# Fitting a helical minibinder to cyanobacterial glutathione reductase

This site on glutathione reductase from Cyanobacteriota poses a problem of mixed chemistry. Greasy side chains lie among charged ones, spread over helices and loops, so a binder has to cover hydrophobic surface without stranding polar groups away from water.

Target sequence: MSMPVPSRPSGYRLGSGDAPVQIEVFIDLECPFSKKAWPTVLAVANHYESESVAITAHPIVLCDHRQSWDLTKAVVAIAGDDPQRAWQFMSHLYQHQPNYVQDAFDHKTRQDLWRLVSELAAKFDPAWETSDLAQQISDEEGSVASRAKASVRYAISRGVWSTPTIFINGSPVPELESSSTISDWQAVIDPML

Starting binder, 63 residues: SEERRKVEEVIEFLEEVERKGEINAYERFLLESARKTNKKDKFDTEEDKKTLRQVDLFLFLFN

Backbone model:
């Protein structure tokens, strides 16, 4: 068992890599607290200049969230190398979270999940060819699975065991919670600028 | 059992990480949970079942 070095930086960054404030937000697509936090995370990303504040979103998988693995792979597949597209699709998925949480899937199969994700992808981008999405998600040896695994391994290497988890400039910021407002975030961020 | 084999494999791996001084909070929590479960004759509590899911996820990510 070894800890492979990823070929690319983990996560999807909005803002400049040179920004003096580097925020990382670890989220799980099935987590209700991650969903609750997400609108505020978006508001923070839109509030600051990209040269001042960057936010990297890390979609990860918690062990109790059965659907999260395939959803994370869907984000990887749809986003490619486009971080903004990743954020837009994660927002789209959170809007539909009631359709894929555990209660919704008590009597549904993984194939039902692949069908749902393909439908959500088609609504998200009608011009995108979704016919290969189930194939990309089902291929546990492919590049989509490999990149998604690297994202979850990265979270483990950072000691992340719950979501949402926030780091600013490499330090955990536990006072920022799912219920935190944009004012709460600004109070932490503004002194650093 | 297959479940016990997986639990023991994770313990062995994480004990090596600990020996190297490289263990983080996630890994320490998992190691402690796995050790607690491994002491039992049966893995039948909700706590044990969660530990088994965490063990399965960890092995999936690192094998």
């Amino acid at each position: 068992m070894s800890m492979p070095v990823p070929s690319r930086p983990s996560g999807y960054r909005l803002g400049s890599g040179d920004a003096p404030v580097q925020i990382e937000v670890f989220i799980d697509l099935e987590c209700p607290f991650s969903k609750k936090a997400w609108p505020t995370v978006l508001a923070v990303a839109n509030h600051y200049e990209s040269e001042s504040v960057a936010i990297t979103a890390h979609p990860i998988v918690l062990c109790d969230h059965r659907q999260s693995w395939d959803l994370t792979k869907a984000v990887v597949a749809i986003a490619g190398d486009d971080p903004q597209r990743a954020w837009q699709f994660m927002s789209h998925l959170y809007q539909h979270q009631p359709n894929y949480v555990q209660d919704a899937f008590d009597h549904k199969t993984r194939q039902d999940l692949w069908r749902l994700v393909s439908e959500l992808a088609a609504k998200f981008d009608p011009a995108w060819e979704t016919s290969d999405l189930a194939q990309q998600i089902s291929d546990e040896e492919g590049s989509v699975a490999s990149r998604a695994k690297a994202s979850v391994r990265y979270a483990i290497s950072r000691g992340v065991w719950s979501t949402p988890t926030i780091f600013i400039n490499g330090s955990p910021v536990p006072e920022l919670e799912s219920s935190s407002t944009i004012s709460d975030w600004q109070a932490v961020i503004d002194p650093m600028l | 059992s297959e479940e016990r084999r997986k639990v023991e494999e994770v313990i062995e791996f994480l004990e090596e990480v600990e020996r190297k001084g490289e263990i983080n909070a996630y890994e320490r929590f998992l190691l402690e949970s796995a050790r607690k479960t491994n002491k039992k004759d049966k893995f039948d509590t909700e706590e044990d079942k969660k530990t088994l899911r965490q063990v399965d996820l960890f092995l999936f990510l690192f094998n």

All structures and outcomes here were computed, and none was confirmed by experiment.

The binder's third helix initially ran from the target's Cys63–Asp64 loop to Trp69 and the helix bearing Lys149 and Ile156. Its second helix approached target Trp161, and its first met target Met1. Each variant was built from, and compared with, the best design so far, called the reference.

## Target Trp161 and the Cys63–Asp64 loop

Against the starting design, F29R likely won on binding. Phe29, in the binder's second helix, had made no consistent contact with the target, whereas Arg29 lay against target Trp161. Arginine's long, flexible chain and flat, charged tip suit an indole ring, which may explain the gain. This variant became the reference.

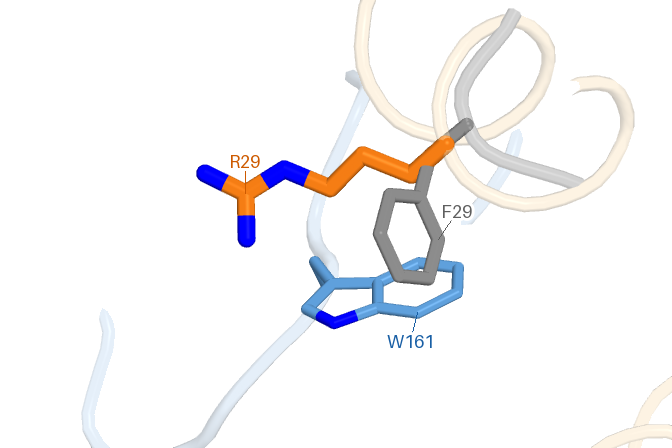
F29R beside target Trp161, with the old side chain gray, the new one orange and target residues blue. Dashes in these pictures mark polar contacts in a single prediction; the text goes by what most predictions agree on, which may be fewer bonds.

With R53Y in the third helix, predicted affinity fell steeply. Binder Arg53 had touched target Cys63 and formed a salt bridge with Asp64. Tyrosine kept Cys63 and reached target Arg66, but had no charge to offer the aspartate, and binder Lys50 and Leu57 both lost Cys63. New contacts near target Gly159 and Val160 evidently did not compensate.

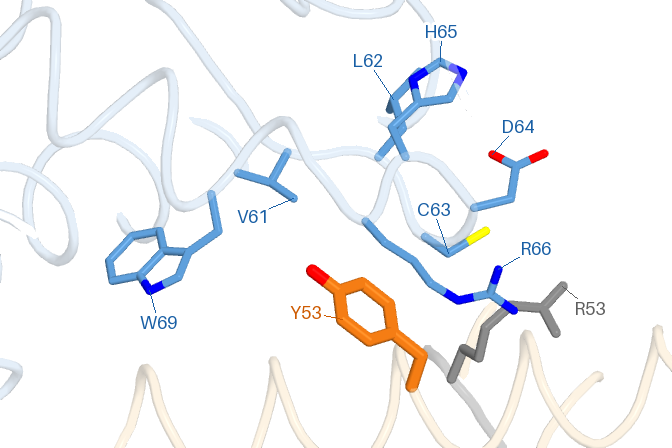
R53Y with the target loop around Cys63, Asp64 and Arg66.

## The tip of the binder's third helix

F60Y was expected to make the complex less stable. Binder Phe60 had rested against target Trp69 and Lys149, with a backbone hydrogen bond to the lysine. Tyrosine retained both neighbors and bonded to target Glu140, but lost the backbone bond. A hydroxyl must give up water to enter an interface, so a new hydrogen bond need not bring a net gain.

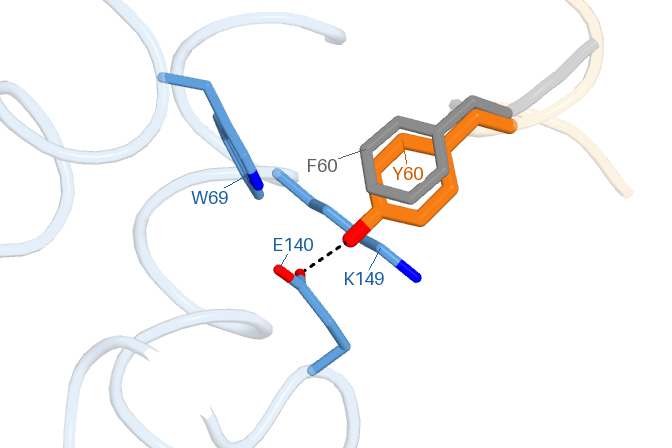
F60Y with target Trp69, Glu140 and Lys149.

L61F was predicted to be neutral for binding. Like leucine, the ring met target Lys149 and Val152, and the backbone bond to target Arg153 survived. It also reached target Trp69, while binder Phe60 lost its bond to Lys149. Gains and losses may have canceled, and the reference kept leucine.

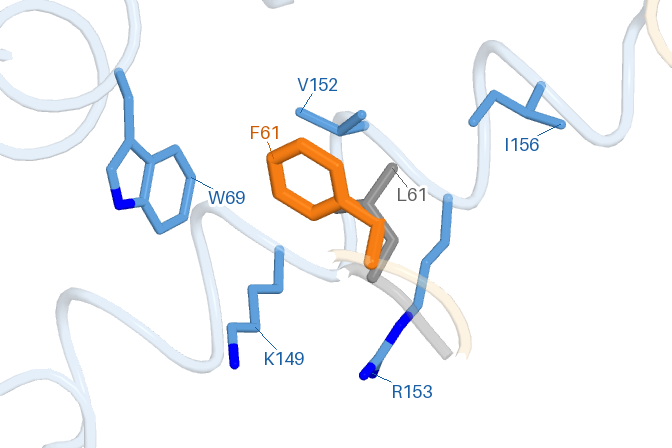
L61F among target Trp69, Lys149, Val152, Arg153 and Ile156.

The F62V variant was modelled as about as good a binder as the reference. Binder Phe62 had covered target Met1 and Met3, and the smaller valine reached only Met3. Binder Phe58 and Leu61 picked up nearby contacts, however, which suggested that neighbors could take up the slack. The swap was not retained.

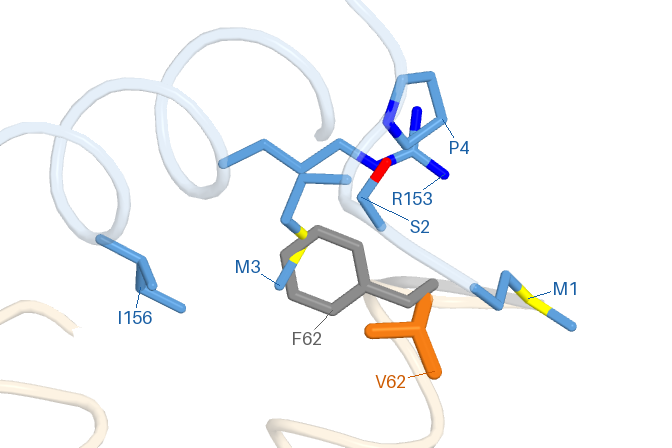
F62V near target Met1, Met3, Arg153 and Ile156.

## Along the two contacting helices

Against the reference, R53P likely lost on binding by a wide margin. The variant could not be placed reliably on the target. Like tyrosine, proline removed the charge that had paired with target Asp64. It also lacks the backbone NH that a helix needs, so the fold may have suffered too.

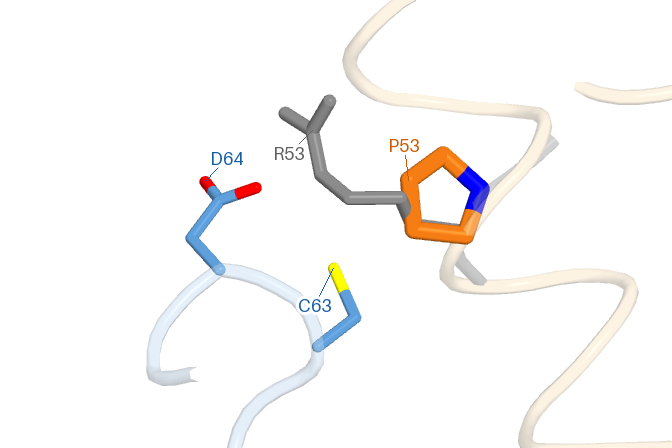
R53P laid onto the reference pose beside target Cys63 and Asp64.

When the binder took on L30Q, its computed affinity dropped sharply, and its position on the target became uncertain. Leu30, in the second helix, had only grazed target Trp161, too little contact to explain such a loss. Perhaps the leucine supported the binder's own hydrophobic packing, a job for which a polar amide is poorly suited.

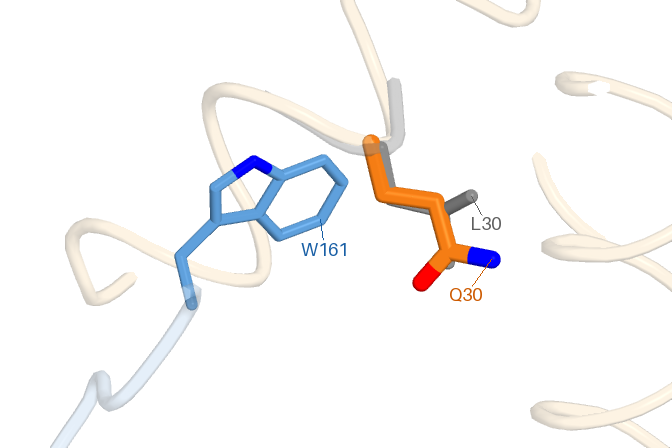
L30Q near target Trp161.

With F58Q, the predicted complex was far less stable. Phe58, in the binder's third helix, had pressed against target Ile156, which glutamine scarcely reached. The whole binder shifted: its Phe13 and Phe62 left target Met1, and its Phe60 lost the backbone bond to target Lys149. The ring seemed to brace a hydrophobic cluster larger than its own footprint.

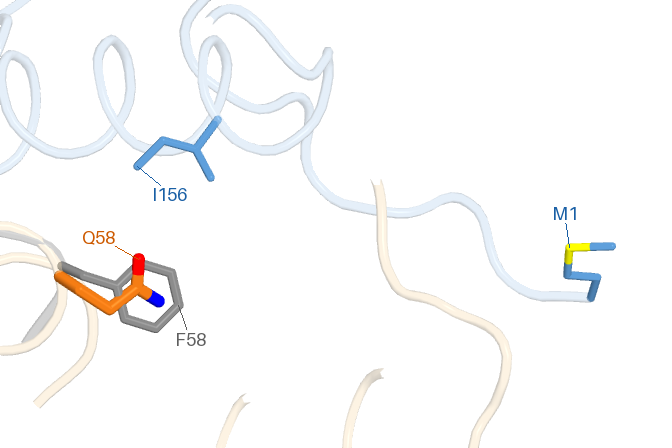
F58Q with target Met1 and Ile156.

## The target's N-terminus and the surfaces around its tryptophans

F13H/F62Y was computed to be neutral for binding. In the binder's first helix, histidine met target Met1 as phenylalanine had. Tyr62 kept target Met1 and Met3 and added Ser2. This edge appeared to accept more polar rings, although opposing effects could have hidden within the pair. Neither swap was carried forward.

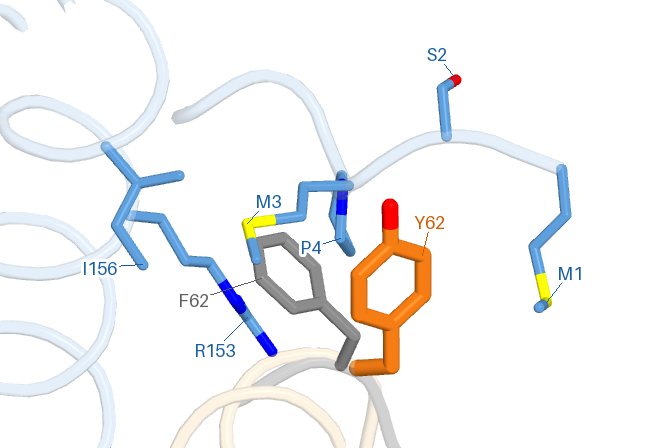
F62Y beside target Met1, Ser2 and Met3.

The R29W variant was predicted to be a far worse binder than the reference. Arginine had lain against target Trp161, but with tryptophan no dependable binding arrangement emerged. Since the original phenylalanine had also failed to hold that contact, binder position 29 seemed to suit a flexible, charged chain better than a bulky ring.

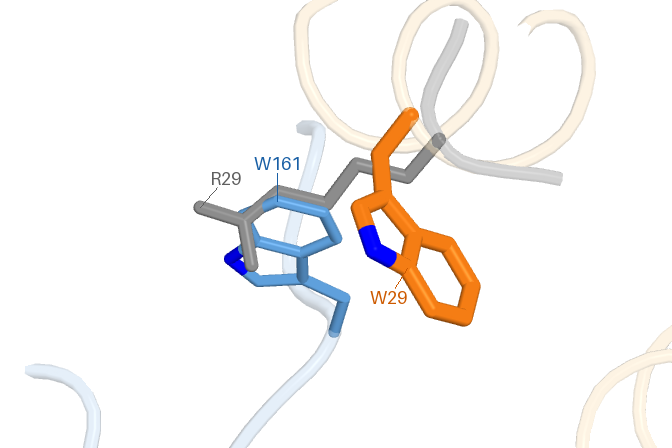
R29W next to target Trp161.

Against the reference, F60L likely lost on binding. Leucine still touched target Trp69, but gave up both the side-chain contact and the backbone bond to target Lys149. Tyrosine had lost that bond too, so phenylalanine's plain ring may have been the best fit for spanning both residues while keeping the binder's backbone in place.

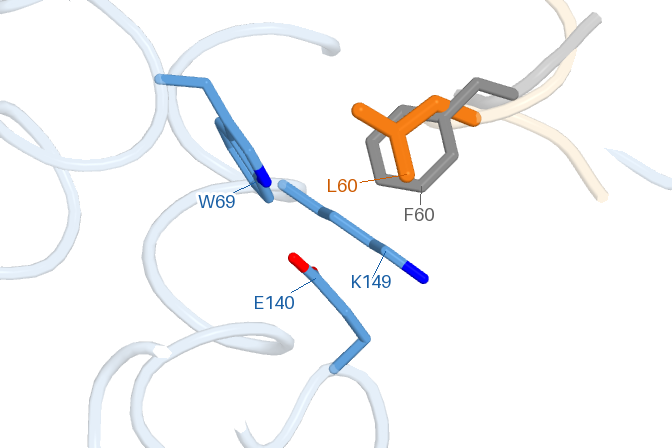
F60L with target Trp69, Glu140 and Lys149.

Once the binder carried N24S/Y26A, predicted affinity plunged, and no trustworthy placement was found. Asn24, in the loop before the second helix, had hydrogen-bonded to the backbone of target Ile156. Binder Tyr26 had spread across target Ile156, Gly159 and Trp161. Shortening both plausibly removed a polar anchor and a broad aromatic surface, but their shares of the loss could not be separated.

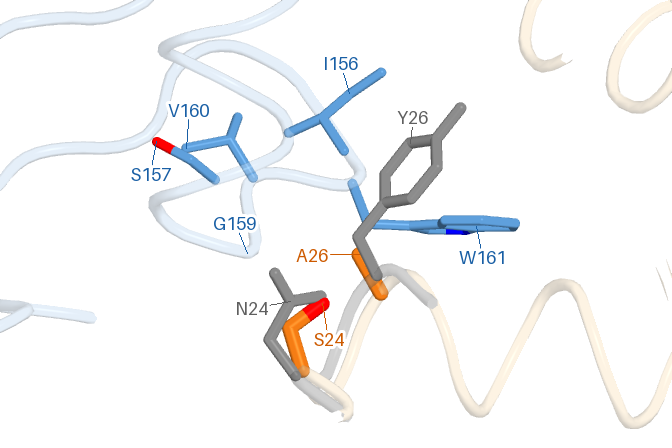
N24S/Y26A laid onto the reference pose beside target Ile156, Ser157, Gly159 and Trp161.

With L57F, the complex was expected to be about as stable as before. This third-helix side chain traded target Cys63 for Val61, Trp69 and Val152, a natural setting for a phenyl ring. Among other changes, binder Arg53 lost target Cys63 and binder Gln54 lost target Trp161. The bigger residue apparently redistributed contact without improving it, and leucine stayed.

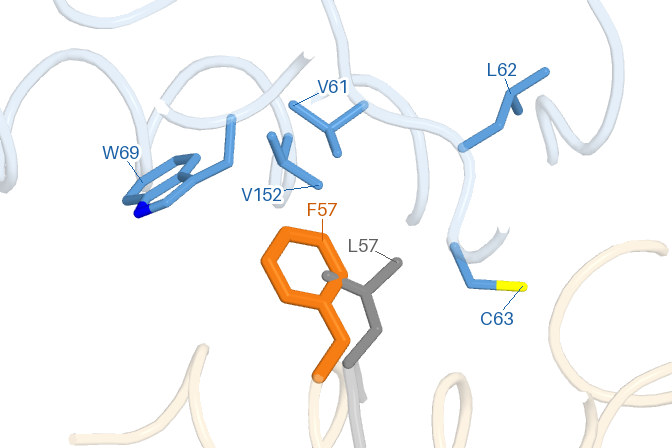
L57F among target Val61, Cys63, Trp69 and Val152.

## The rim around target Ile156 and Gly159

A25E/A34S, both in the second helix, was predicted to be favorable for binding. Glu25 only brushed target Gly159, as alanine had, and position 34 had no regular target partner before or after. Binder Asn24 gained contact with Gly159, but it had also done so with R53Y and L57F, so the contacts offered little explanation. Neither swap could be credited alone, and both entered the reference.

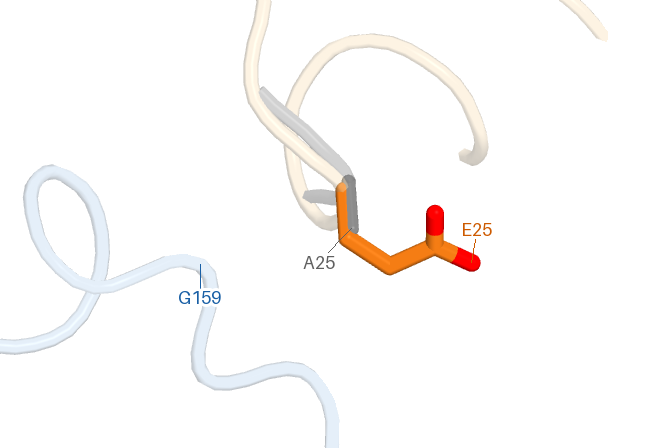
A25E near target Gly159.

The V7I/R29K variant was computed to bind about as well as the new reference. Position 7, in the first helix, stayed clear of the target, while Lys29 lay against target Trp161 as arginine had. That fitted a preference for a long, positive side chain beside the indole, though lysine was not tested alone. The reference was unchanged.

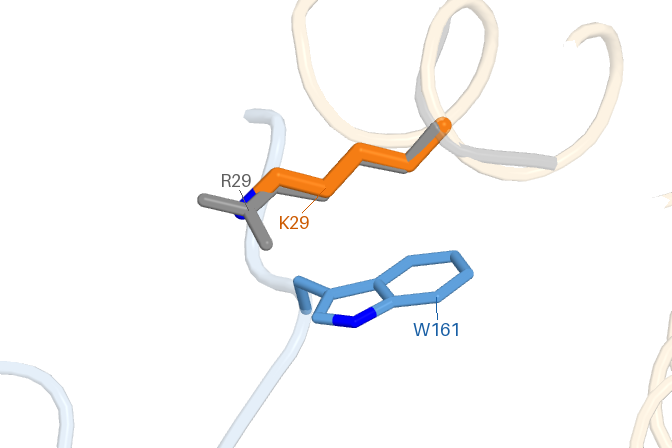
R29K beside target Trp161.

Against the reference, E27L likely won on binding. Glu27, in the binder's second helix, had no lasting target contact, and leucine just reached target Ile156. So light a touch was an incomplete explanation, but removing a charge beside hydrophobic surface may also have helped. Leu27 was carried forward.

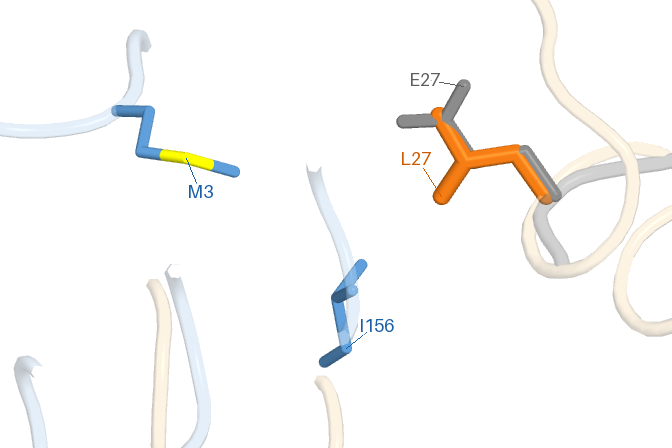
E27L near target Met3 and Ile156.

With E25L, predicted affinity fell. Leucine skimmed target Gly159 much as glutamate had, while binder Asn24 lost its contact with that glycine. A hydrophobic side chain probably found little to bury here. The result supported keeping Glu25, without showing how much it had contributed to the earlier pair.

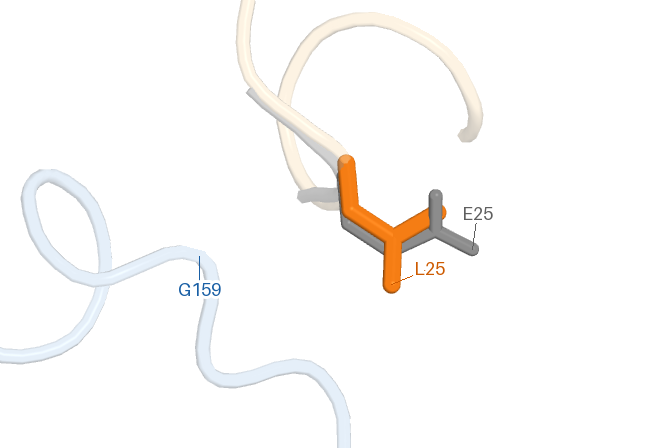
E25L near target Gly159.

E22R/D44E was expected to leave the complex about as stable as before. Both positions sat in binder loops and made no persistent target contact with either side chain. Binder Phe13 gained a contact with target Ser2, to no evident benefit, and the pair was not kept.

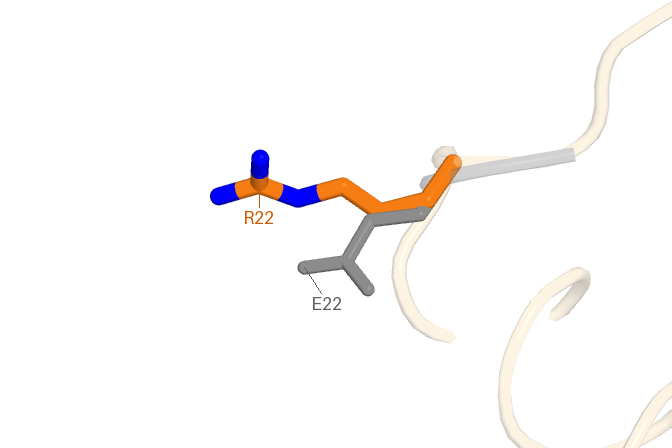
E22R, with no target residue close enough to be drawn.

## The interface as a whole

The best design combined A25E, E27L, F29R and A34S, all in the second helix. It had a confidently modelled interface and was predicted to bind far better than the starting design.

Final binder: SEERRKVEEVIEFLEEVERKGEINEYLRRLLESSRKTNKKDKFDTEEDKKTLRQVDLFLFLFN

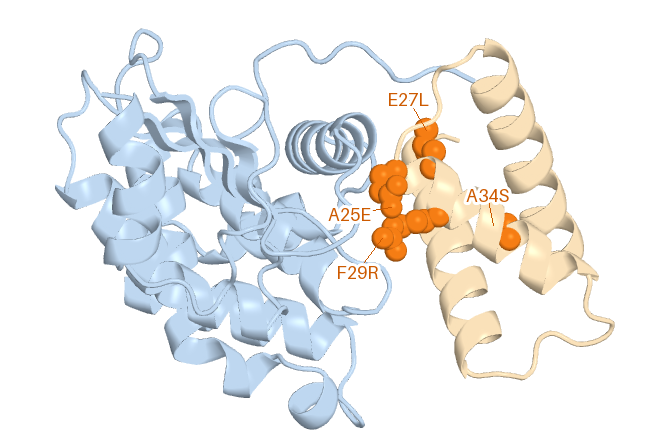
The final complex, with the target pale blue, the binder pale orange and side chains that differ from the start as orange spheres.

The predictions favored a binder that paired hydrophobic coverage with well-placed positive charge. Binder Arg53, alongside Lys50, complemented target Asp64, and a long cationic chain at binder position 29 suited target Trp161. Phenylalanine was preferred at binder position 60, against target Trp69 and Lys149, and at 58, near target Ile156. The binder's Asn24 and Tyr26, judged as a pair, supplied an amide for the target backbone and a ring for the surface between Ile156 and Trp161.

Around those anchors, the predictions favored leucine at binder positions 27 and 30, and glutamate over leucine at 25. Positions 57 and 61 accepted leucine or phenylalanine, and 62 tolerated a smaller hydrophobic residue. They argued against glutamine at 30 or 58, aromatic rings at 29, tyrosine or leucine at 60, shortening 24 and 26 together, and trading the salt bridge at 53 for tyrosine or proline.